Biochemist: The target is 2-amino-4-hydroxy-6-hydroxymethyldihydropteridine diphosphokinase from Anaerolineae, and the binder is an 89-residue minibinder.

Target sequence: MENNRAILLLGSNIQREKNIRSALDFFQQNTQILRRSAVWETEAVGSSGPNFLNVALEIATDLEISAIKSELVQPIENRLGRVRTADKNAPRTIDVDLIIFNNRVLDEGLWTKAFMALPIAELLPALPHPRTALPLSEVASQLKSSAFAEPFEFV

Starting binder sequence: SLEELKREAREILEERGPDLPRESIDELAEEIAELWREASPEDRERFIRFAVSYAAFLNEMGEPGVEDPEVLDELKERLREAAERLRAQ

In silico complex, binder last:
């Protein structure tokens, strides 16, 4: 019986449908996916790069935070050819970030970045902001009004 | 009075909160009323908003939900911890 719940955020801006599908297949084969968000198309901020696709996953696992990173995140990033180069504009085939582990928010960008808030609010709409008590659904709605972020038809 | 504050908190929880057993509502209302005794009106709203939203969040995270005594205790602990951060500057 899996004792932990985690929220992961997937992102890609190169061969993005193919890479998101490959990442989803990997998680389906290697962990228990409880729910996933719609796929969102979001604008790359401060960059001339192509738009991203983002999707949030809720998984059940016995793994702790460090093991999620080493046994799930790193292998899929390696498999899909994530290449670190000196060029900061190098393509990103896949990004996988651990955002929430059990009841703990690990990345505070959840409260300020539309590409993170919108998919995750579909899974956890009621999570209250730690300083204002505003639920994540309302935070995400406010962030959407000032950023390009739209549901993407993913088949 | 504390009893008046508890009654008010219970009414809000019943109206705005998730569907909970009466005993759970009473326990949470008691916790909220204690926090409200020395809180400004703005802080009072933030405390109960947090309680309502966090209860719903705990149910979203899966089973058991806030009807379970241990989960309800988690909610009450998080509310006590959050009270300091929720106070308006």
């Amino acid at each position: 019986m899996e004792n932990n719940r985690a929220i992961l955020l997937l992102g890609s801006n190169i061969q993005r449908e193919k890479n998101i599908r490959s990442a989803l297949d990997f998680f389906q084969q290697n962990t228990q996916i409880l729910r996933r968000s719609a796929v969102w198309e979001t604008e790359a901020v401060g960059s001339s790069g192509p738009n991203f696709l983002n999707v949030a996953l809720e998984i059940a696992t016995d793994l702790e935070i460090s093991a999620i990173k080493s046994e799930l995140v790193q292998p899929i990033e390696n498999r899909l050819g994530r290449v670190r180069t000196a060029d900061k504009n190098a393509p990103r085939t896949i990004d996988v970030d651990l955002i929430i582990f059990n009841n703990r928010v690990l990345d505070e960008g959840l409260w300020t970045k539309a590409f993170m808030a919108l998919p995750i609010a579909e899974l956890l709409p009621a999570l209250p902001h730690p300083r204002t008590a505003l639920p994540l659904s309302e935070v995400a709605s406010q962030l959407k009004s000032s950023a390009f972020a739209e549901p993407f038809e993913f088949v | 009075s504390l009893e008046e504050l508890k009654r008010e908190a219970r009414e809000i929880l019943e109206e705005r909160g998730p569907d909970l057993p009466r005993e759970s509502i009473d326990e949470l209302a008691e916790e909220i009323a204690e926090l409200w005794r020395e809180a400004s009106p703005e802080d009072r709203e933030r405390f109960i908003r947090f309680a309502v939203s966090y209860a719903a969040f705990l149910n979203e995270m899966g089973e058991p939900g806030v009807e379970d005594p241990e989960v309800l205790d988690e909610l009450k602990e998080r509310l006590r911890e959050a009270a300091e951060r929720l106070r308006a500057q």

Both the structures and the verdicts on binding come from computed models of the complex and ratings of its interface, not from measurements.

The first round is K6F + V52Q. K6 sits on the binder's helix 1 and V52 on its helix 3, and neither has a steady contact with the target. What happens?

Structural biologist: The double mutant ranks far lower than the starting design, which stays the best design so far. The model no longer settles on a docked arrangement it trusts, so there are no new contacts to read. Neither old residue held the target, so the contacts don't explain the drop.

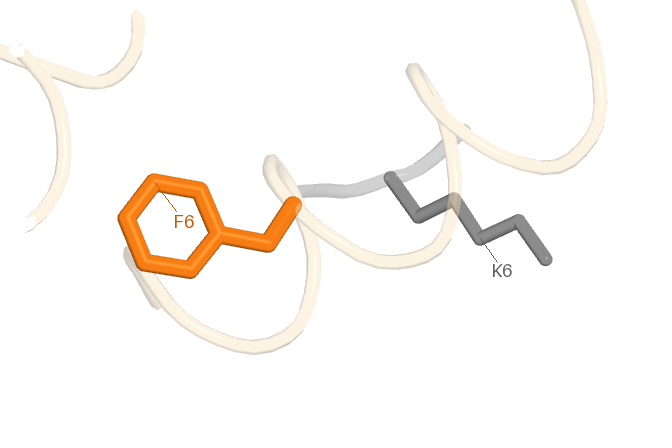
Close-up of K6F, with the old side chain gray and the new one orange; target residues would be blue, but none is close enough to be drawn. Here and below, any dashes link polar atoms that lie close in one sampled model; the text follows the consensus of the predictions, so the two can differ.

Biochemist: Next, K6F + S53G, also on the starting design. S53, on helix 3, packs against the target's P128.

Structural biologist: By the model, this one is much less likely to bind, and the start is kept. F6 finds no steady partner, and G53 only grazes the target's A126 and P128. Binder R49 also loses its H-bond to the backbone of T132 and its packing on A133, while F57 lets go of A126. Those losses fit the drop, but the pair can't tell us which mutation causes them.

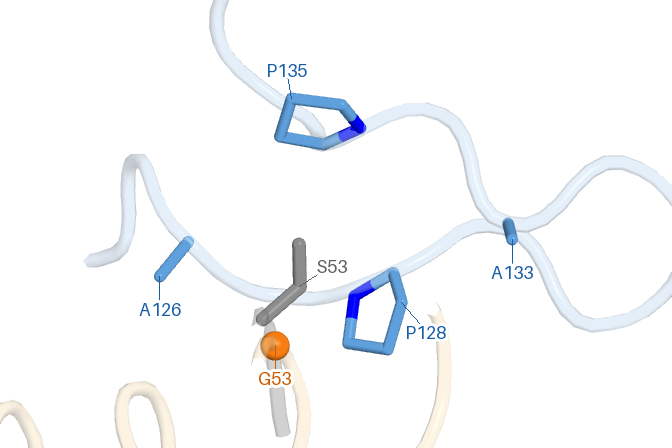
Close-up of S53G, with the target's A126, P128, A133 and P135.

Biochemist: Now R49Y + L58M, both on helix 3. R49 makes that H-bond to the T132 backbone and packs on A133; L58 lies just within reach of the target's N103.

Structural biologist: Far lower again, with no change to the best design so far. Y49 still packs on A133 and adds P135, and M58 packs on N103, yet the H-bond to T132 is gone and binder L86 loses R131 and A133. A likely reason is that tyrosine can't replace arginine's charged, H-bonding end here.

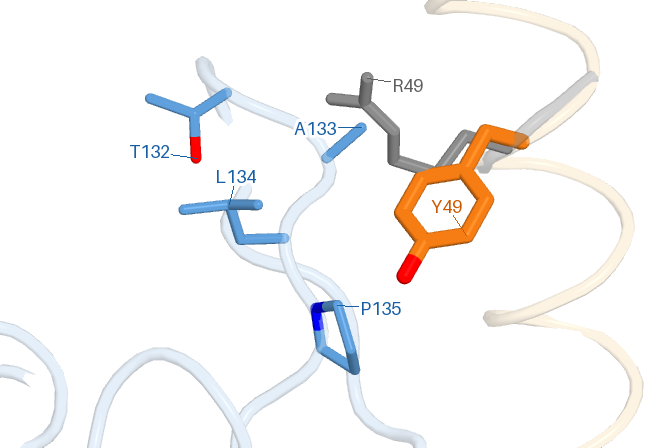
Close-up of R49Y, with the target's T132, A133, L134 and P135.

Biochemist: F50D + S53M is next. Both old residues, one turn apart on helix 3, pack on the target's P128.

Structural biologist: The model rates it much less likely to bind, so the start carries on. No trusted docking remains. Aspartate probably suits this spot badly, since it puts a negative charge where an aromatic ring met a proline. S53M may contribute too.

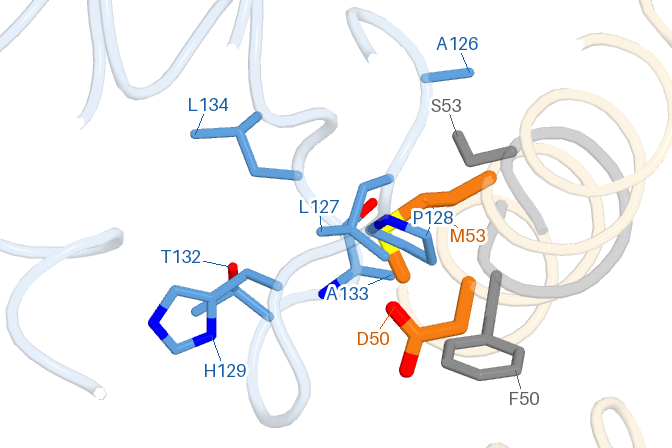
Close-up of F50D and S53M, with the target's A126, L127, P128, H129, T132, A133 and L134.

Biochemist: What about F57N + L58V? F57, mid-helix 3, packs on the target's N103, L124, A126 and L127, while L58 is only near N103.

Structural biologist: It falls far down the ranking, and the best design so far is unchanged. The predicted docking is lost. Asparagine is smaller and polar, so it probably can't fill in for a phenyl ring against L124, A126 and L127.

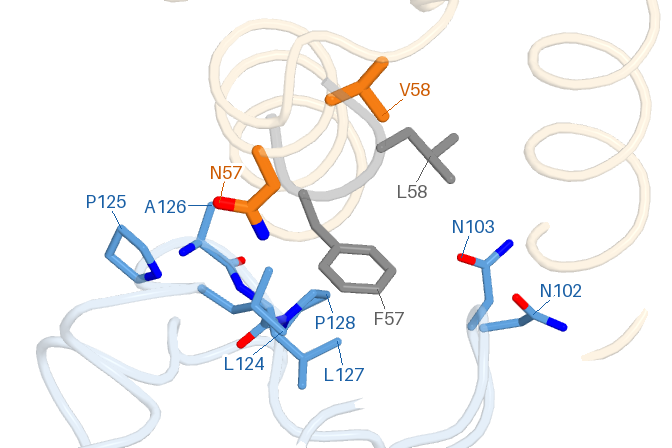
Close-up of F57N and L58V, with the target's N102, N103, L124, P125, A126, L127 and P128.

Biochemist: Then A56E + E60W, still on helix 3. A56 lightly meets the target's A126. E60 packs on L124, P125 and A126, and its side chain H-bonds to the backbone of A126.

Structural biologist: This pair also ranks far lower and is dropped. The model has no dependable pose for it. Tryptophan lacks the carboxylate that E60 uses at A126, which may be the main loss, though A56E adds a charge beside the same residue.

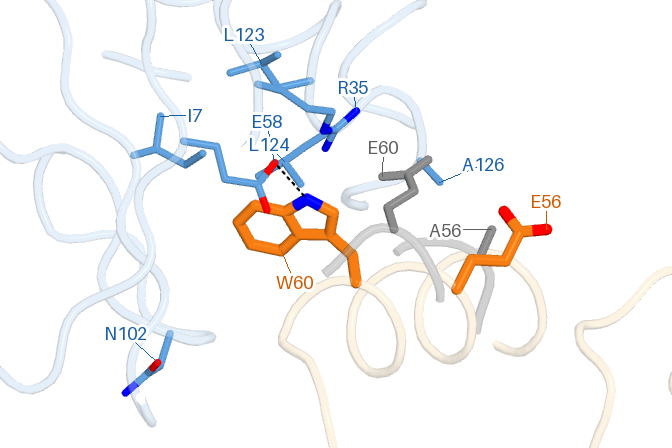
Close-up of A56E and E60W, with the target's I7, R35, E58, N102, L123, L124 and A126.

Biochemist: S40E + E63M moves to two loop positions. Neither S40 nor E63 has a steady target contact.

Structural biologist: Here the design ranks higher than the start and becomes the best design so far. M63 now packs on the target's N102 and N103, while E40 still touches nothing. Nearby, binder Y54 gains an H-bond to N103, the backbone of E60 one to R35, and M61 packs on A6. L86 gives up R131 and A133. Swapping a charged side chain for an apolar one that can pack probably helps, but S40E was never tested apart from it.

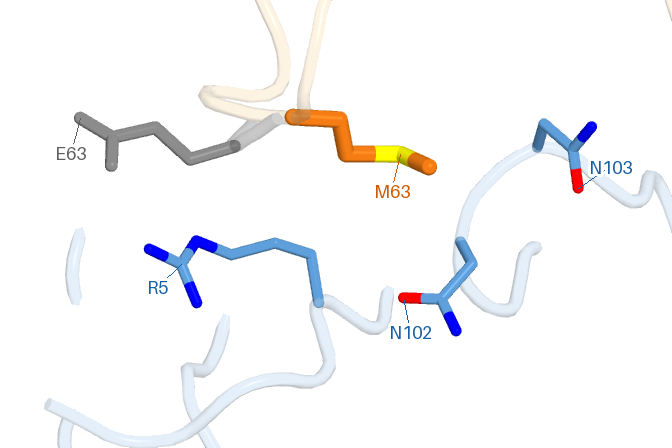
Close-up of E63M, with the target's R5, N102 and N103.

Biochemist: On that new design, A55F + L86V. A55 is on helix 3 and L86 on helix 4, and neither now holds the target steadily.

Structural biologist: The model considers it much less likely to bind, so the S40E + E63M design stands. Neither new side chain gains a contact. The one recorded change is that R49 no longer packs on the target's A133, which seems too little to explain so large a drop.

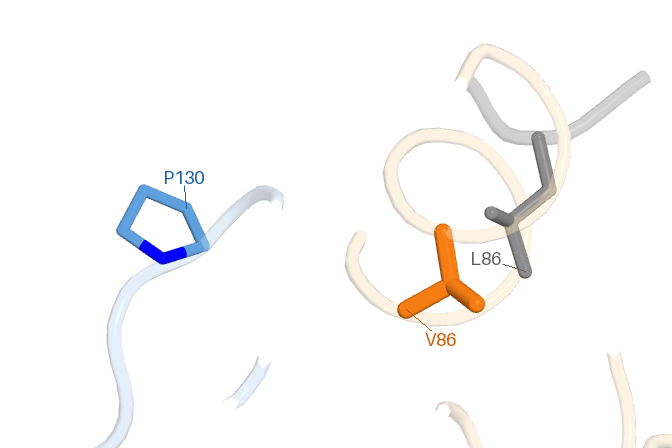
Close-up of L86V, with the target's P130.

Biochemist: K6F + S53G returns, now on the improved design. K6 is still free of the target, and S53 still packs on P128.

Structural biologist: It ranks lower, though not by as much as on the start, and it isn't kept. This time F6 packs on the target's P130, R131 and A133, binder E14 H-bonds to N103, and R46 packs on A133. Against that, M63 loses N103, R78 loses its H-bond to the N103 backbone, and G53 only skims A126 and P128. The gains apparently don't repay the disturbance around N103.

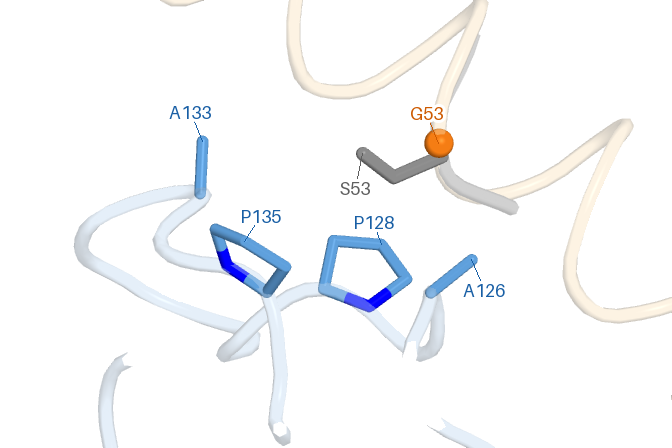
Close-up of S53G, with the target's A126, P128, A133 and P135.

Biochemist: F57W + R85K keeps an aromatic and a positive charge. F57 packs on the target's N103, L124, A126 and L127; R85, on helix 4, packs on R131.

Structural biologist: Even so, it lands far below the best design so far, which is retained. The docking can't be trusted. Tryptophan is bulkier than phenylalanine, so size may matter at 57 as well as greasiness, but R85K is a possible culprit too.

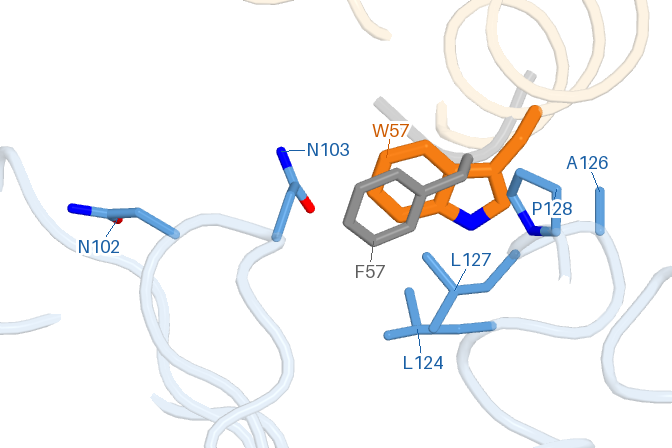
Close-up of F57W, with the target's N102, N103, L124, A126, L127 and P128.

Biochemist: Next is K6F + A55F, two phenylalanines at positions without steady target contacts.

Structural biologist: By the model it is less likely to bind, so nothing carries forward. F6 again packs on the target's P130, R131 and A133, R46 reaches A133, and binder E3 forms a salt bridge with R131. F55 stays idle. But R49 loses both its H-bond to T132 and its packing on A133, and M61 leaves A6. The new contacts probably come at the expense of better ones.

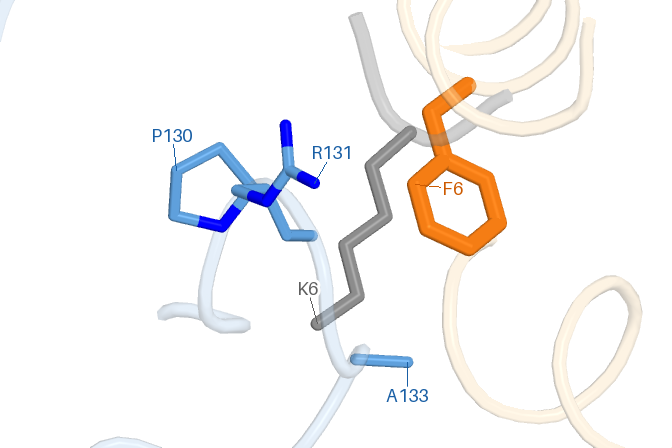
Close-up of K6F, with the target's P130, R131 and A133.

Biochemist: Y54N + M63F, then. Y54 H-bonds to the target's N103 and packs on P128; M63 packs on N102 and N103.

Structural biologist: That sends the ranking far down, and the mutations are discarded. No reliable pose survives. Asparagine is polar but lacks tyrosine's ring and reach, and phenylalanine is more rigid than methionine. Either could be to blame.

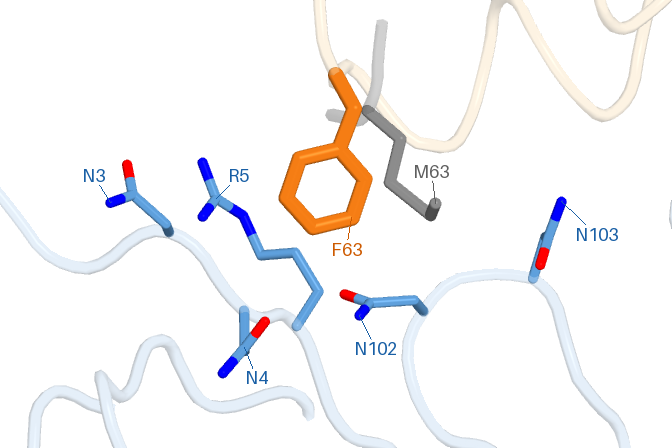
Close-up of M63F, with the target's N3, N4, R5, N102 and N103.

Biochemist: R49L + E74Q follows. R49 now H-bonds to the backbone of both T132 and A133 and packs on A133. E74, on helix 4, is just close to N103.

Structural biologist: Much less likely to bind, the model says, and the best design so far holds. L49 keeps the packing on A133 but can't make H-bonds through its side chain. Q74 gains one to N103, while R78 loses its own to that residue's backbone. Losing arginine's polar contacts is the likelier cause.

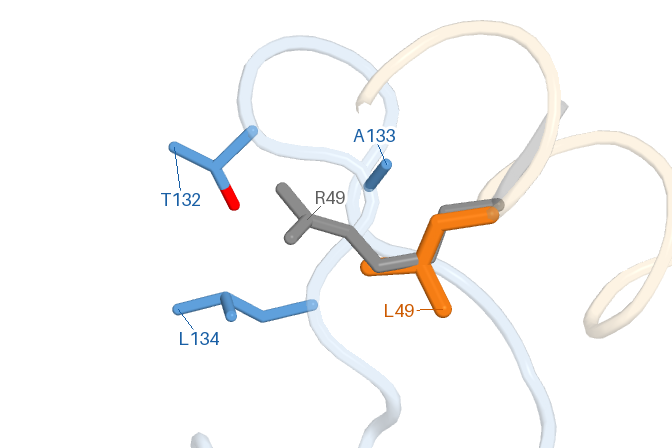
Close-up of R49L, with the target's T132, A133 and L134.

Biochemist: Now P18R + S53G. P18 is in a loop away from the target; S53 packs on P128.

Structural biologist: This pair ranks higher and becomes the best design so far. Yet R18 touches nothing on the target, G53 barely meets A126 and P128, and Y54 stops packing on P128. The contacts don't explain the gain, and the pair doesn't show which mutation brings it.

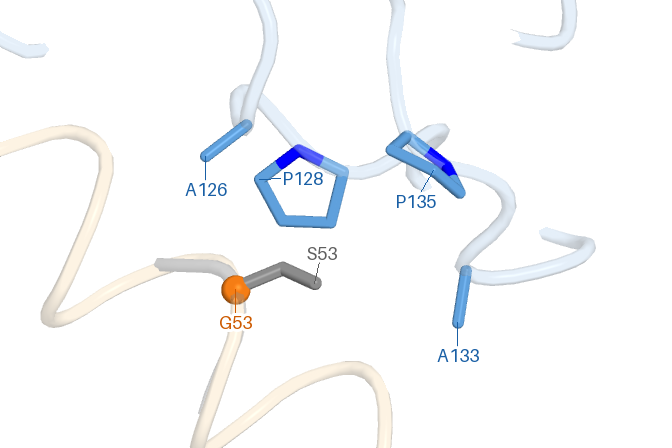
Close-up of S53G, with the target's A126, P128, A133 and P135.

Biochemist: On that design, R46K + E74Q. R46, on helix 3, brushes the target's R131, T132 and A133; E74 is near N103.

Structural biologist: It ranks far lower, so the P18R + S53G design is kept. K46 still brushes T132 and A133, Q74 H-bonds to N103, and Y54 regains P128. However, R49 loses its H-bond to T132, F50 leaves A133, and M61 swaps A6 for N102. R46K preserves the charge, so the loss at R49 is a more plausible reason.

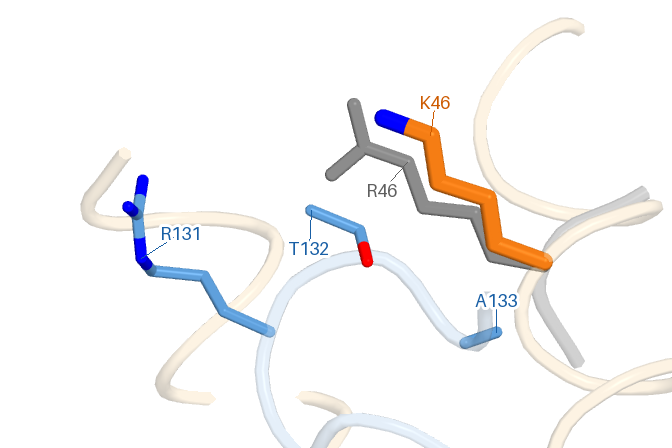
Close-up of R46K, with the target's R131, T132 and A133.

Biochemist: So which design finishes on top?

Structural biologist: The one carrying S40E, E63M, P18R and S53G, which the model ranks above the start.

Final binder sequence: SLEELKREAREILEERGRDLPRESIDELAEEIAELWREAEPEDRERFIRFAVGYAAFLNEMGMPGVEDPEVLDELKERLREAAERLRAQ

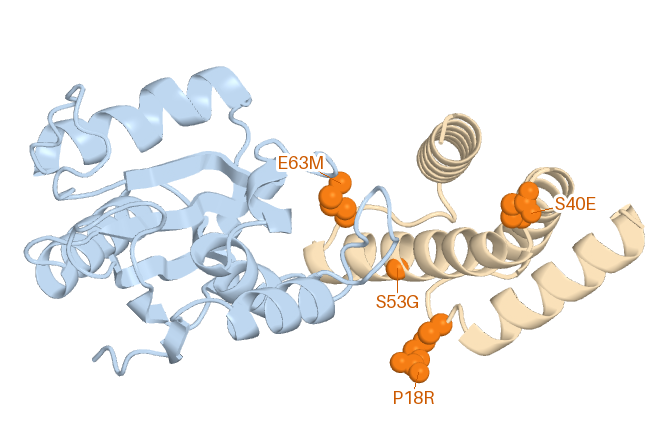
The whole final complex, target pale blue and binder pale orange, with the side chains that differ from the start as orange spheres.

Biochemist: What does this target want from a binder?

Structural biologist: The predictions favor a helix 3 that does most of the work. Keep arginine at 49, for its H-bond to the T132 backbone and its packing on A133; tyrosine and leucine both kept the packing and still ranked far lower. Keep phenylalanine at 57, against N103, L124 and L127, since asparagine and tryptophan both did badly, each alongside another mutation. Aromatic F50 suits P128 and A133, and E60 suits the A126 backbone; avoid a negative charge at 50 or tryptophan at 60. Keep Y54 for N103 and M61 for the apolar patch around A6, I7 and L124.

At 63, methionine over N102 and N103 looks better than glutamate, and phenylalanine is a doubtful substitute. Glycine at 53 is acceptable in the final design, but its effect depends on what accompanies it. Avoid K6F: it ranked lower in every pairing, even when it gained contacts. E74Q also fell both times despite a new H-bond, so a new contact is worth little if it costs R49 its hold.